Target, phage PhiH1 repressor protein: MAVEPPDELKLTETDFLILSVLRDGRNIPANIALDIDRARNYINQRMPYLLDYGLVEKIGPYEDSGLYELTERGRLAYEHRAEYHHDGVDFDELLDELVDED

Starting nanobody, numbered sequentially along the chain: DVQLVESGGGVVQPGGSLRLSCVASGYSISNLAVGWYRQAPGKEREKVAHIKTDGRTYYADSAKGRFTISRDESKNTVYLQMNSLRPEDTAAYYCRALSVRTGLVYWGQGTLVTVSS

Here is the predicted structure of the unmutated complex.
Amino acid sequence: MAVEPPDELKLTETDFLILSVLRDGRNIPANIALDIDRARNYINQRMPYLLDYGLVEKIGPYEDSGLYELTERGRLAYEHRAEYHHDGVDFDELLDELVDED
Amino acid sequence: DVQLVESGGGVVQPGGSLRLSCVASGYSISNLAVGWYRQAPGKEREKVAHIKTDGRTYYADSAKGRFTISRDESKNTVYLQMNSLRPEDTAAYYCRALSVRTGLVYWGQGTLVTVSS
């Protein structure tokens, strides 16, 4: 019997809202929370998952610049968000196939 | 509607070779990322090899150096060349395709490989 898949990509509505804000440019969690009308605590809860999934990355450790931006994978995740919800789709593998890496 | 048909399985002695074929119909393999998976009795299905639409390939550690995945677009076919076969390679081998347009996944019905002395 297969155990629970430990690396399965699982995204929430809030995750896609975060990605939508970052599609417009790099941003900080406090601004994102205001833009999507969510508690800053909840944004902070989700950011580690989005980092771990490779959908966002931190921009340099400058003083108080704590910026995030989308990776190519994160941009594709937002672009293909409709497919995330379809039965029979392997969203994680779809993103892996679409990412243009050397 | 993508259909995948595997062939090329059989019984072979250790150290032998087999070439598996996965023929796709209903869709061009130029838009499919195709992989080979295997499942031995009592074990979970595992990825063996994978070829992306741009031709890049990936192999499980157990397959590196022994197996080669390739494609022939004129025959709409993906191959797995298996060399230096070992008894632990005995399994049902399945072709899996993912459409890079939709993310939909398709499976073939499998072909049996038996490596025995």

All structures and binding outcomes here are computed predictions, not measurements.

## Step 1: R101→P

Replacing R101 with proline in the binder's CDR3 gave a predicted gain, and the variant became the incumbent. The starting nanobody could not be placed reliably on the target, whereas this one settled with P101 lightly touching target H80, E83 and L94. Such faint contacts suggest that proline helped by restricting the loop's shape or by removing a bulky side chain.

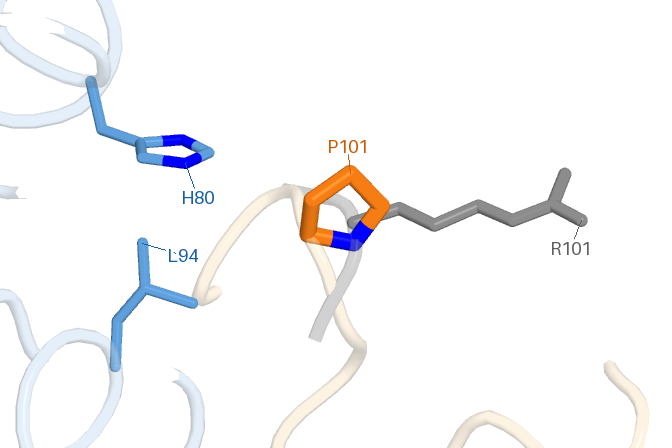
R101→P near target H80 and L94, with the old side chain in gray, the new one in orange and target residues in blue. In every panel, a dashed line is a polar contact in that particular model; a bond that most other predictions lack is treated as absent in the text.

## Step 2: P101→H

At the same position, P101→H ranked far worse. Proline's light contacts gave way to a complex with no dependable arrangement. Since histidine and arginine both fared poorly, the site may need proline's compactness or rigidity.

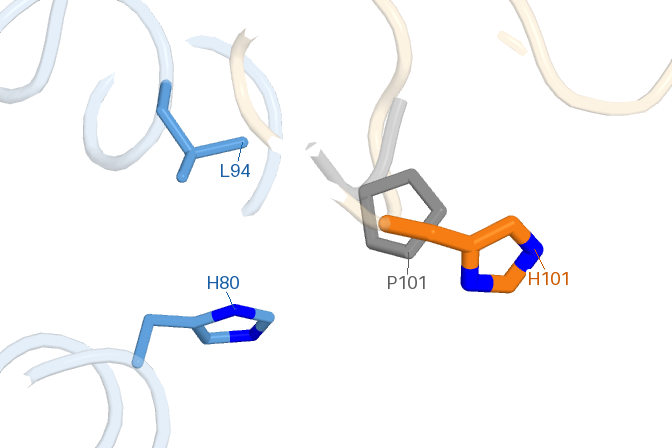
P101→H beside target H80 and L94.

## Step 3: L98→F

L98→F in CDR3 was predicted to be severely damaging. Leucine had rested against target E93 and L94, and with phenylalanine no convincing binding mode emerged. The aromatic ring may have been too large for that space.

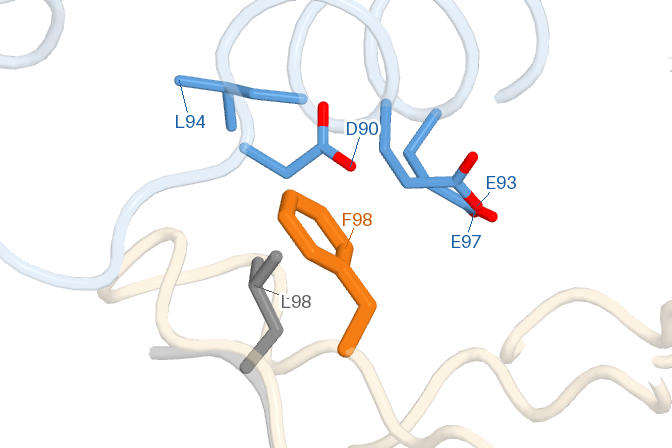
L98→F among target D90, E93, L94 and E97.

## Step 4: T102→V

The CDR3 replacement T102→V left predicted affinity about the same and was not kept. Both side chains grazed target E83, V89 and L94. Valine resembles threonine in shape but lacks its hydroxyl, so that group probably contributed little.

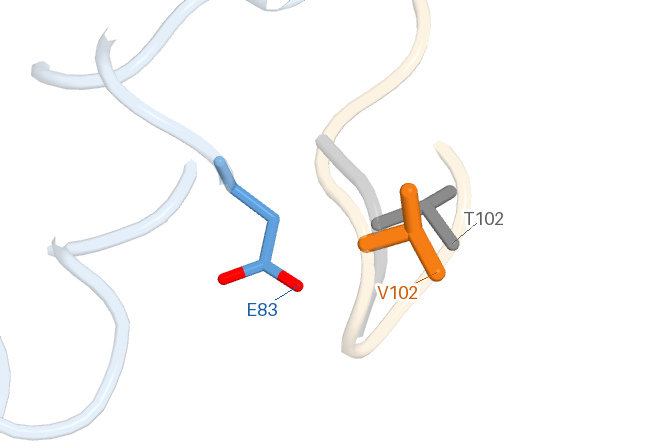
T102→V next to target E83.

## Step 5: A33→S

In CDR1, A33→S was computed to be neutral, and alanine stayed. Serine preserved alanine's packing against target E97 and added a hydrogen bond to it. The new bond may only have repaid the cost of taking water away from the hydroxyl and carboxylate.

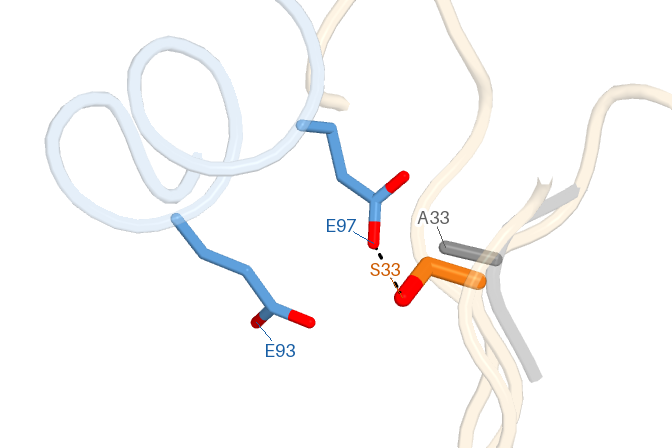
A33→S with target E93 and E97.

## Step 6: L98→I

Predicted affinity was lower with L98→I in CDR3. Leucine had lain against both E93 and L94 of the target, while isoleucine reached only E93. Moving the branch closer to the backbone apparently sacrificed a useful hydrophobic contact, although the side chain's size was unchanged.

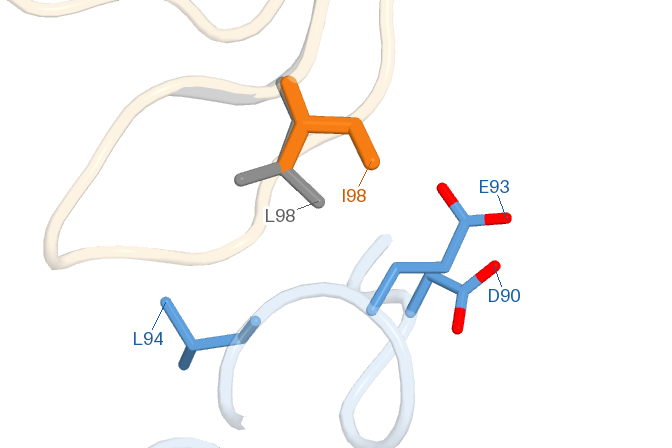
L98→I facing target D90, E93 and L94.

## Step 7: S99→R/P101→R

The CDR3 pair S99→R/P101→R brought a large predicted loss. Binder S99 had brushed target L94, and P101 had skimmed target H80, E83 and L94, but the variant had no trustworthy placement. Extra positive charge was thus not enough, even on an acidic surface. Undoing the proline from step 1 could explain the result, so the effect of S99→R remained unknown.

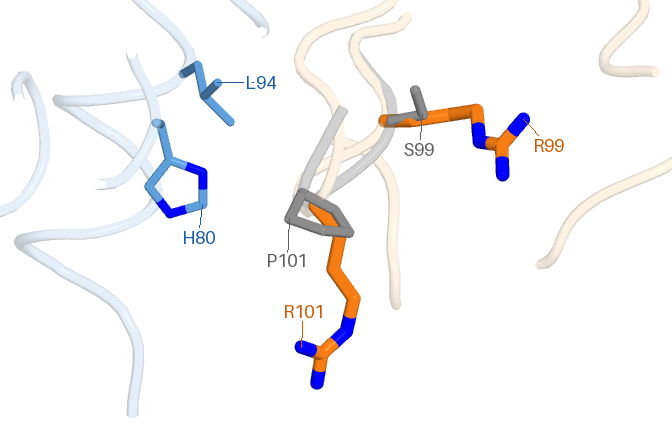
S99→R/P101→R near target H80 and L94.

## Step 8: L104→V

L104→V in CDR3 was predicted to be tolerated, ranking about level with the incumbent, which stayed in place. Leucine's packing against target G88 and V89 thinned to a light touch with the shorter valine. Close packing here therefore seemed dispensable.

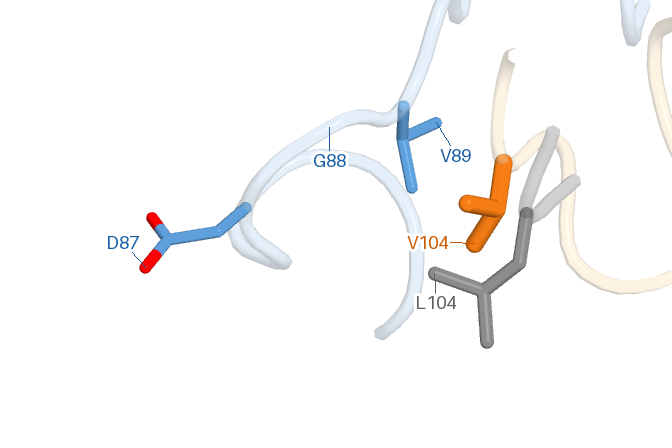
L104→V alongside target D87, G88 and V89.

## Step 9: T53→V

T53→V in CDR2 was computed to be favorable and was carried forward. Threonine had packed against target E97 and hydrogen-bonded to it through both backbone and side chain. Valine retained only the backbone bond. The hydroxyl was evidently unnecessary, but the contacts did not explain the improvement.

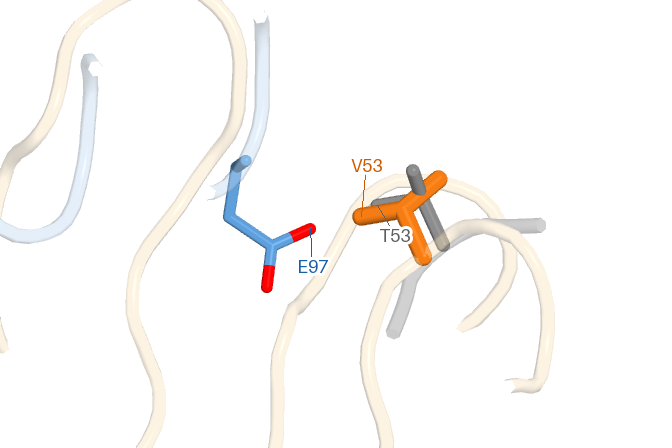
T53→V beside target E97.

## Step 10: L98→P/L104→F

With L98→P/L104→F in CDR3, the design ranked far worse. In the incumbent, L98 sat against target D90, E93 and L94, and L104 against target G88 and V89. The variant could not be positioned with any certainty. Proline may have removed packing and distorted the backbone at an already sensitive site, though neither replacement was tested alone.

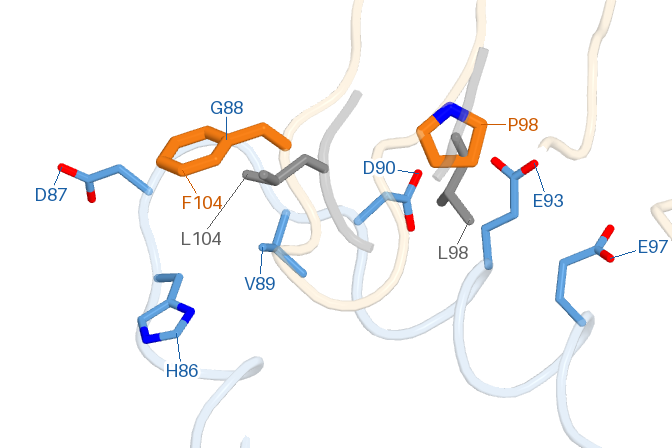
L98→P/L104→F laid onto the earlier design's pose, with target H86 through D90, E93 and E97.

## Step 11: R96→H/T102→L

Predicted affinity was much lower after R96→H/T102→L, both in CDR3. Binder R96 had formed salt bridges with target D90 and E93, while T102 made only glancing contact with target E83, V89 and L94. No reliable complex remained. Histidine is shorter than arginine and mostly uncharged, making lost charge pairing a plausible cause, but the larger leucine could also have contributed.

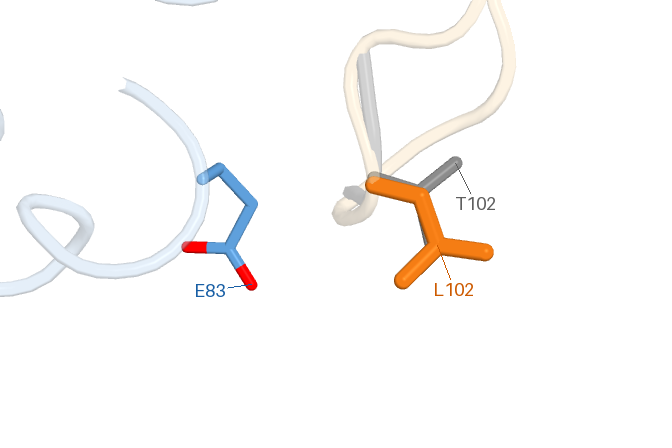
T102→L near target E83.

## Step 12: L104→N

L104→N in CDR3 was computed to be unfavorable. Where leucine had packed against target G88 and V89, asparagine only skirted these residues and neighboring D87. Binder R56 gained packing against target E101, which did not compensate. Valine had also loosened contact at position 104 without a penalty, so polarity seemed the likelier problem.

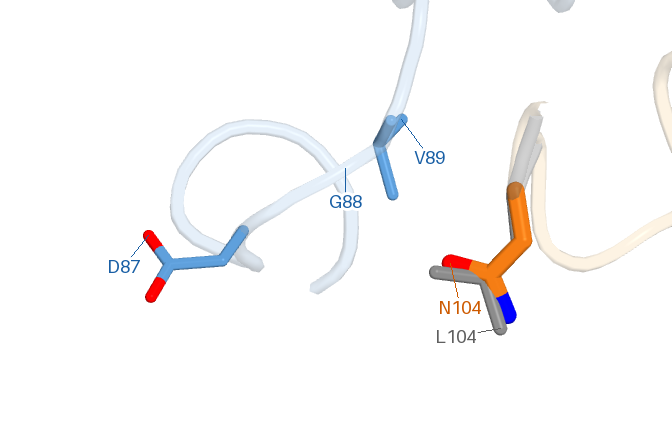
L104→N alongside target D87, G88 and V89.

## Step 13: R56→H/R96→H

R56→H/R96→H, spanning CDR2 and CDR3, produced a large predicted loss. Binder position 56 gave up its faint contacts with target V99 and E101. At position 96, the salt bridges to target D90 and E93 dwindled to a slight touch on E93. As in step 11, this pointed toward R96 as an anchor without isolating its contribution.

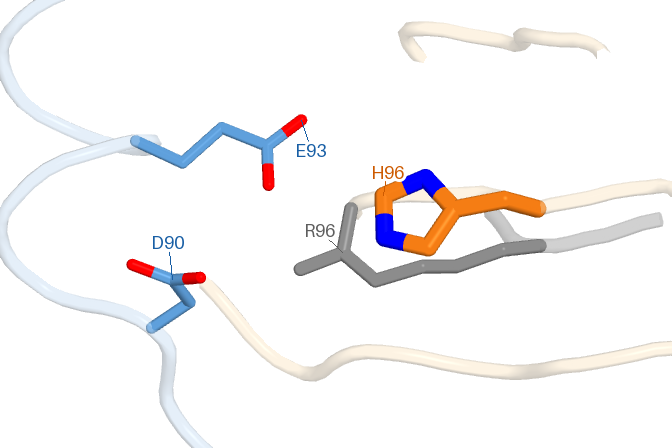
R96→H opposite target D90 and E93.

## Step 14: G103→W

G103→W in CDR3 was computed to be strongly unfavorable. Glycine had shared a backbone-to-backbone hydrogen bond with target D90, whereas the tryptophan variant found no well-defined position. That close approach may require a very small residue, or backbone angles that glycine adopts most easily.

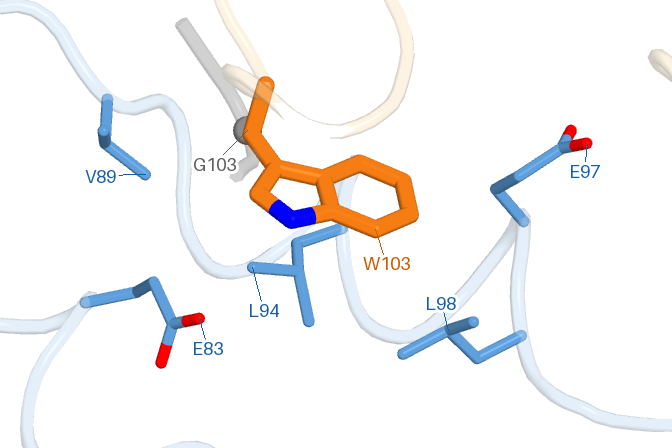
G103→W amid target E83, V89, L94, E97 and L98.

## Step 15: A33→P

The CDR1 replacement A33→P ranked far worse. Proline still lay against target E97, and salt bridges appeared from binder K52 to target E97 and D100, and from binder R56 to target D100. However, K52 lost its hydrogen bond to the backbone of target D96. These changes did not readily explain so large a drop. Proline may have strained a backbone that accommodated both alanine and serine.

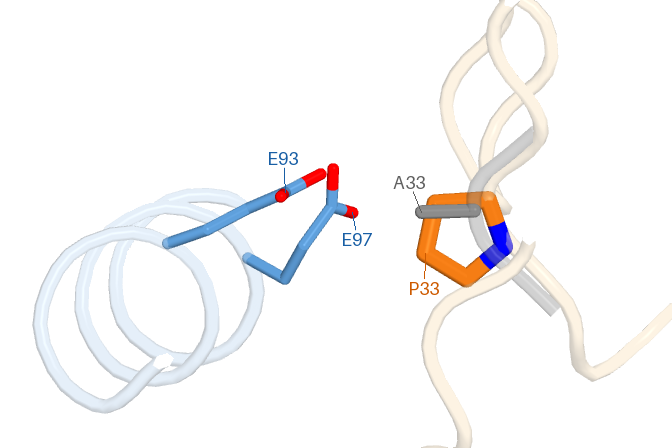
A33→P with target E93 and E97.

## Step 16: D54→N

Predicted affinity was higher with D54→N in CDR2, making this the new incumbent. Aspartate had made no lasting contact, while asparagine lightly met target E97 and D100. Binder K52 also gained packing and a salt bridge with target D100. Removing a negative charge probably eased repulsion and let CDR2 approach the acidic helix.

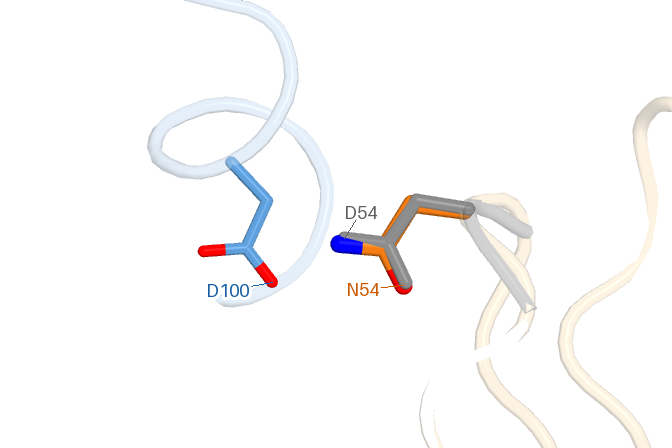
D54→N near target D100, with the old binder laid onto the new pose.

## Step 17: Y58→D/L104→V

Y58→D/L104→V, in CDR2 and CDR3 respectively, was predicted to be advantageous, and both replacements were kept. Neither tyrosine nor aspartate at position 58 engaged the target consistently, and valine again lightened the contact with target G88 and V89. Elsewhere, binder H50 gained a hydrogen bond to target E93. The neutral result in step 8 hinted at an indirect effect of Y58→D, but that test used an earlier incumbent, so the gain could be assigned only to the pair.

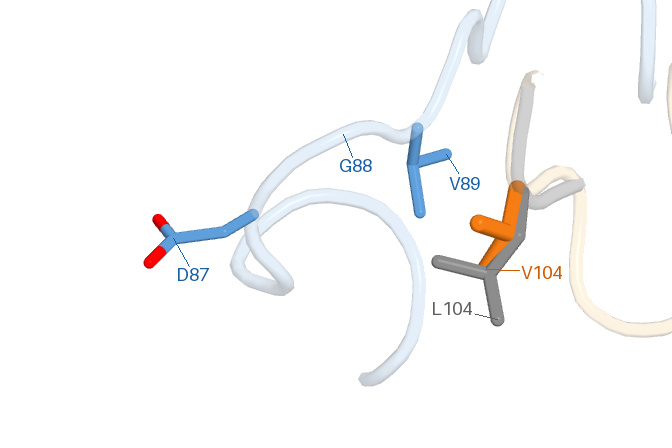
L104→V next to target D87, G88 and V89.

## The resulting design

The overall best design carried T53→V/D54→N/Y58→D/R101→P/L104→V. It ranked far better than the start, and its interface was predicted with confidence.

Final sequence: DVQLVESGGGVVQPGGSLRLSCVASGYSISNLAVGWYRQAPGKEREKVAHIKVNGRTDYADSAKGRFTISRDESKNTVYLQMNSLRPEDTAAYYCRALSVPTGVVYWGQGTLVTVSS

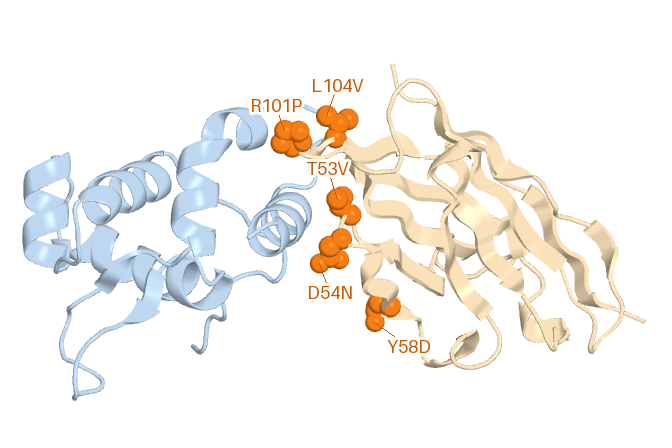
The whole final complex, with the target in pale blue, the binder in pale orange and side chains that differ from the start as orange spheres.

## What this target wants from a binder

The predictions favored well-placed positive charges along the target's acidic surface. In the final complex, binder R96 formed salt bridges with target D90 and E93, binder K52 with target E97 and D100, and binder R56 with target D100. Binder H50 added a hydrogen bond to target E93. Neutral asparagine was preferred to aspartate at binder position 54, close to these acids, although aspartate was accepted at the noncontacting position 58.

Backbone hydrogen bonds and modest nonpolar side chains carried the rest. Binder G103 and V105 paired with the backbone of target D90 and G88, respectively. Binder A33, V53 and V100 gathered around target E97, with V53 also bonding through its backbone. Within the binder, the predictions favored leucine at 98 and proline at 101, and allowed alanine or serine at 33, threonine or valine at 102, and leucine or valine at 104.

The predictions argued against changing the shape of binder L98, putting a bulky residue at 103, or placing proline at 33, arginine or histidine at 101, or asparagine at 104. Both variants lacking R96 also ranked far worse, though each carried a second replacement. Added hydrogen bonds or salt bridges did not by themselves ensure higher predicted affinity.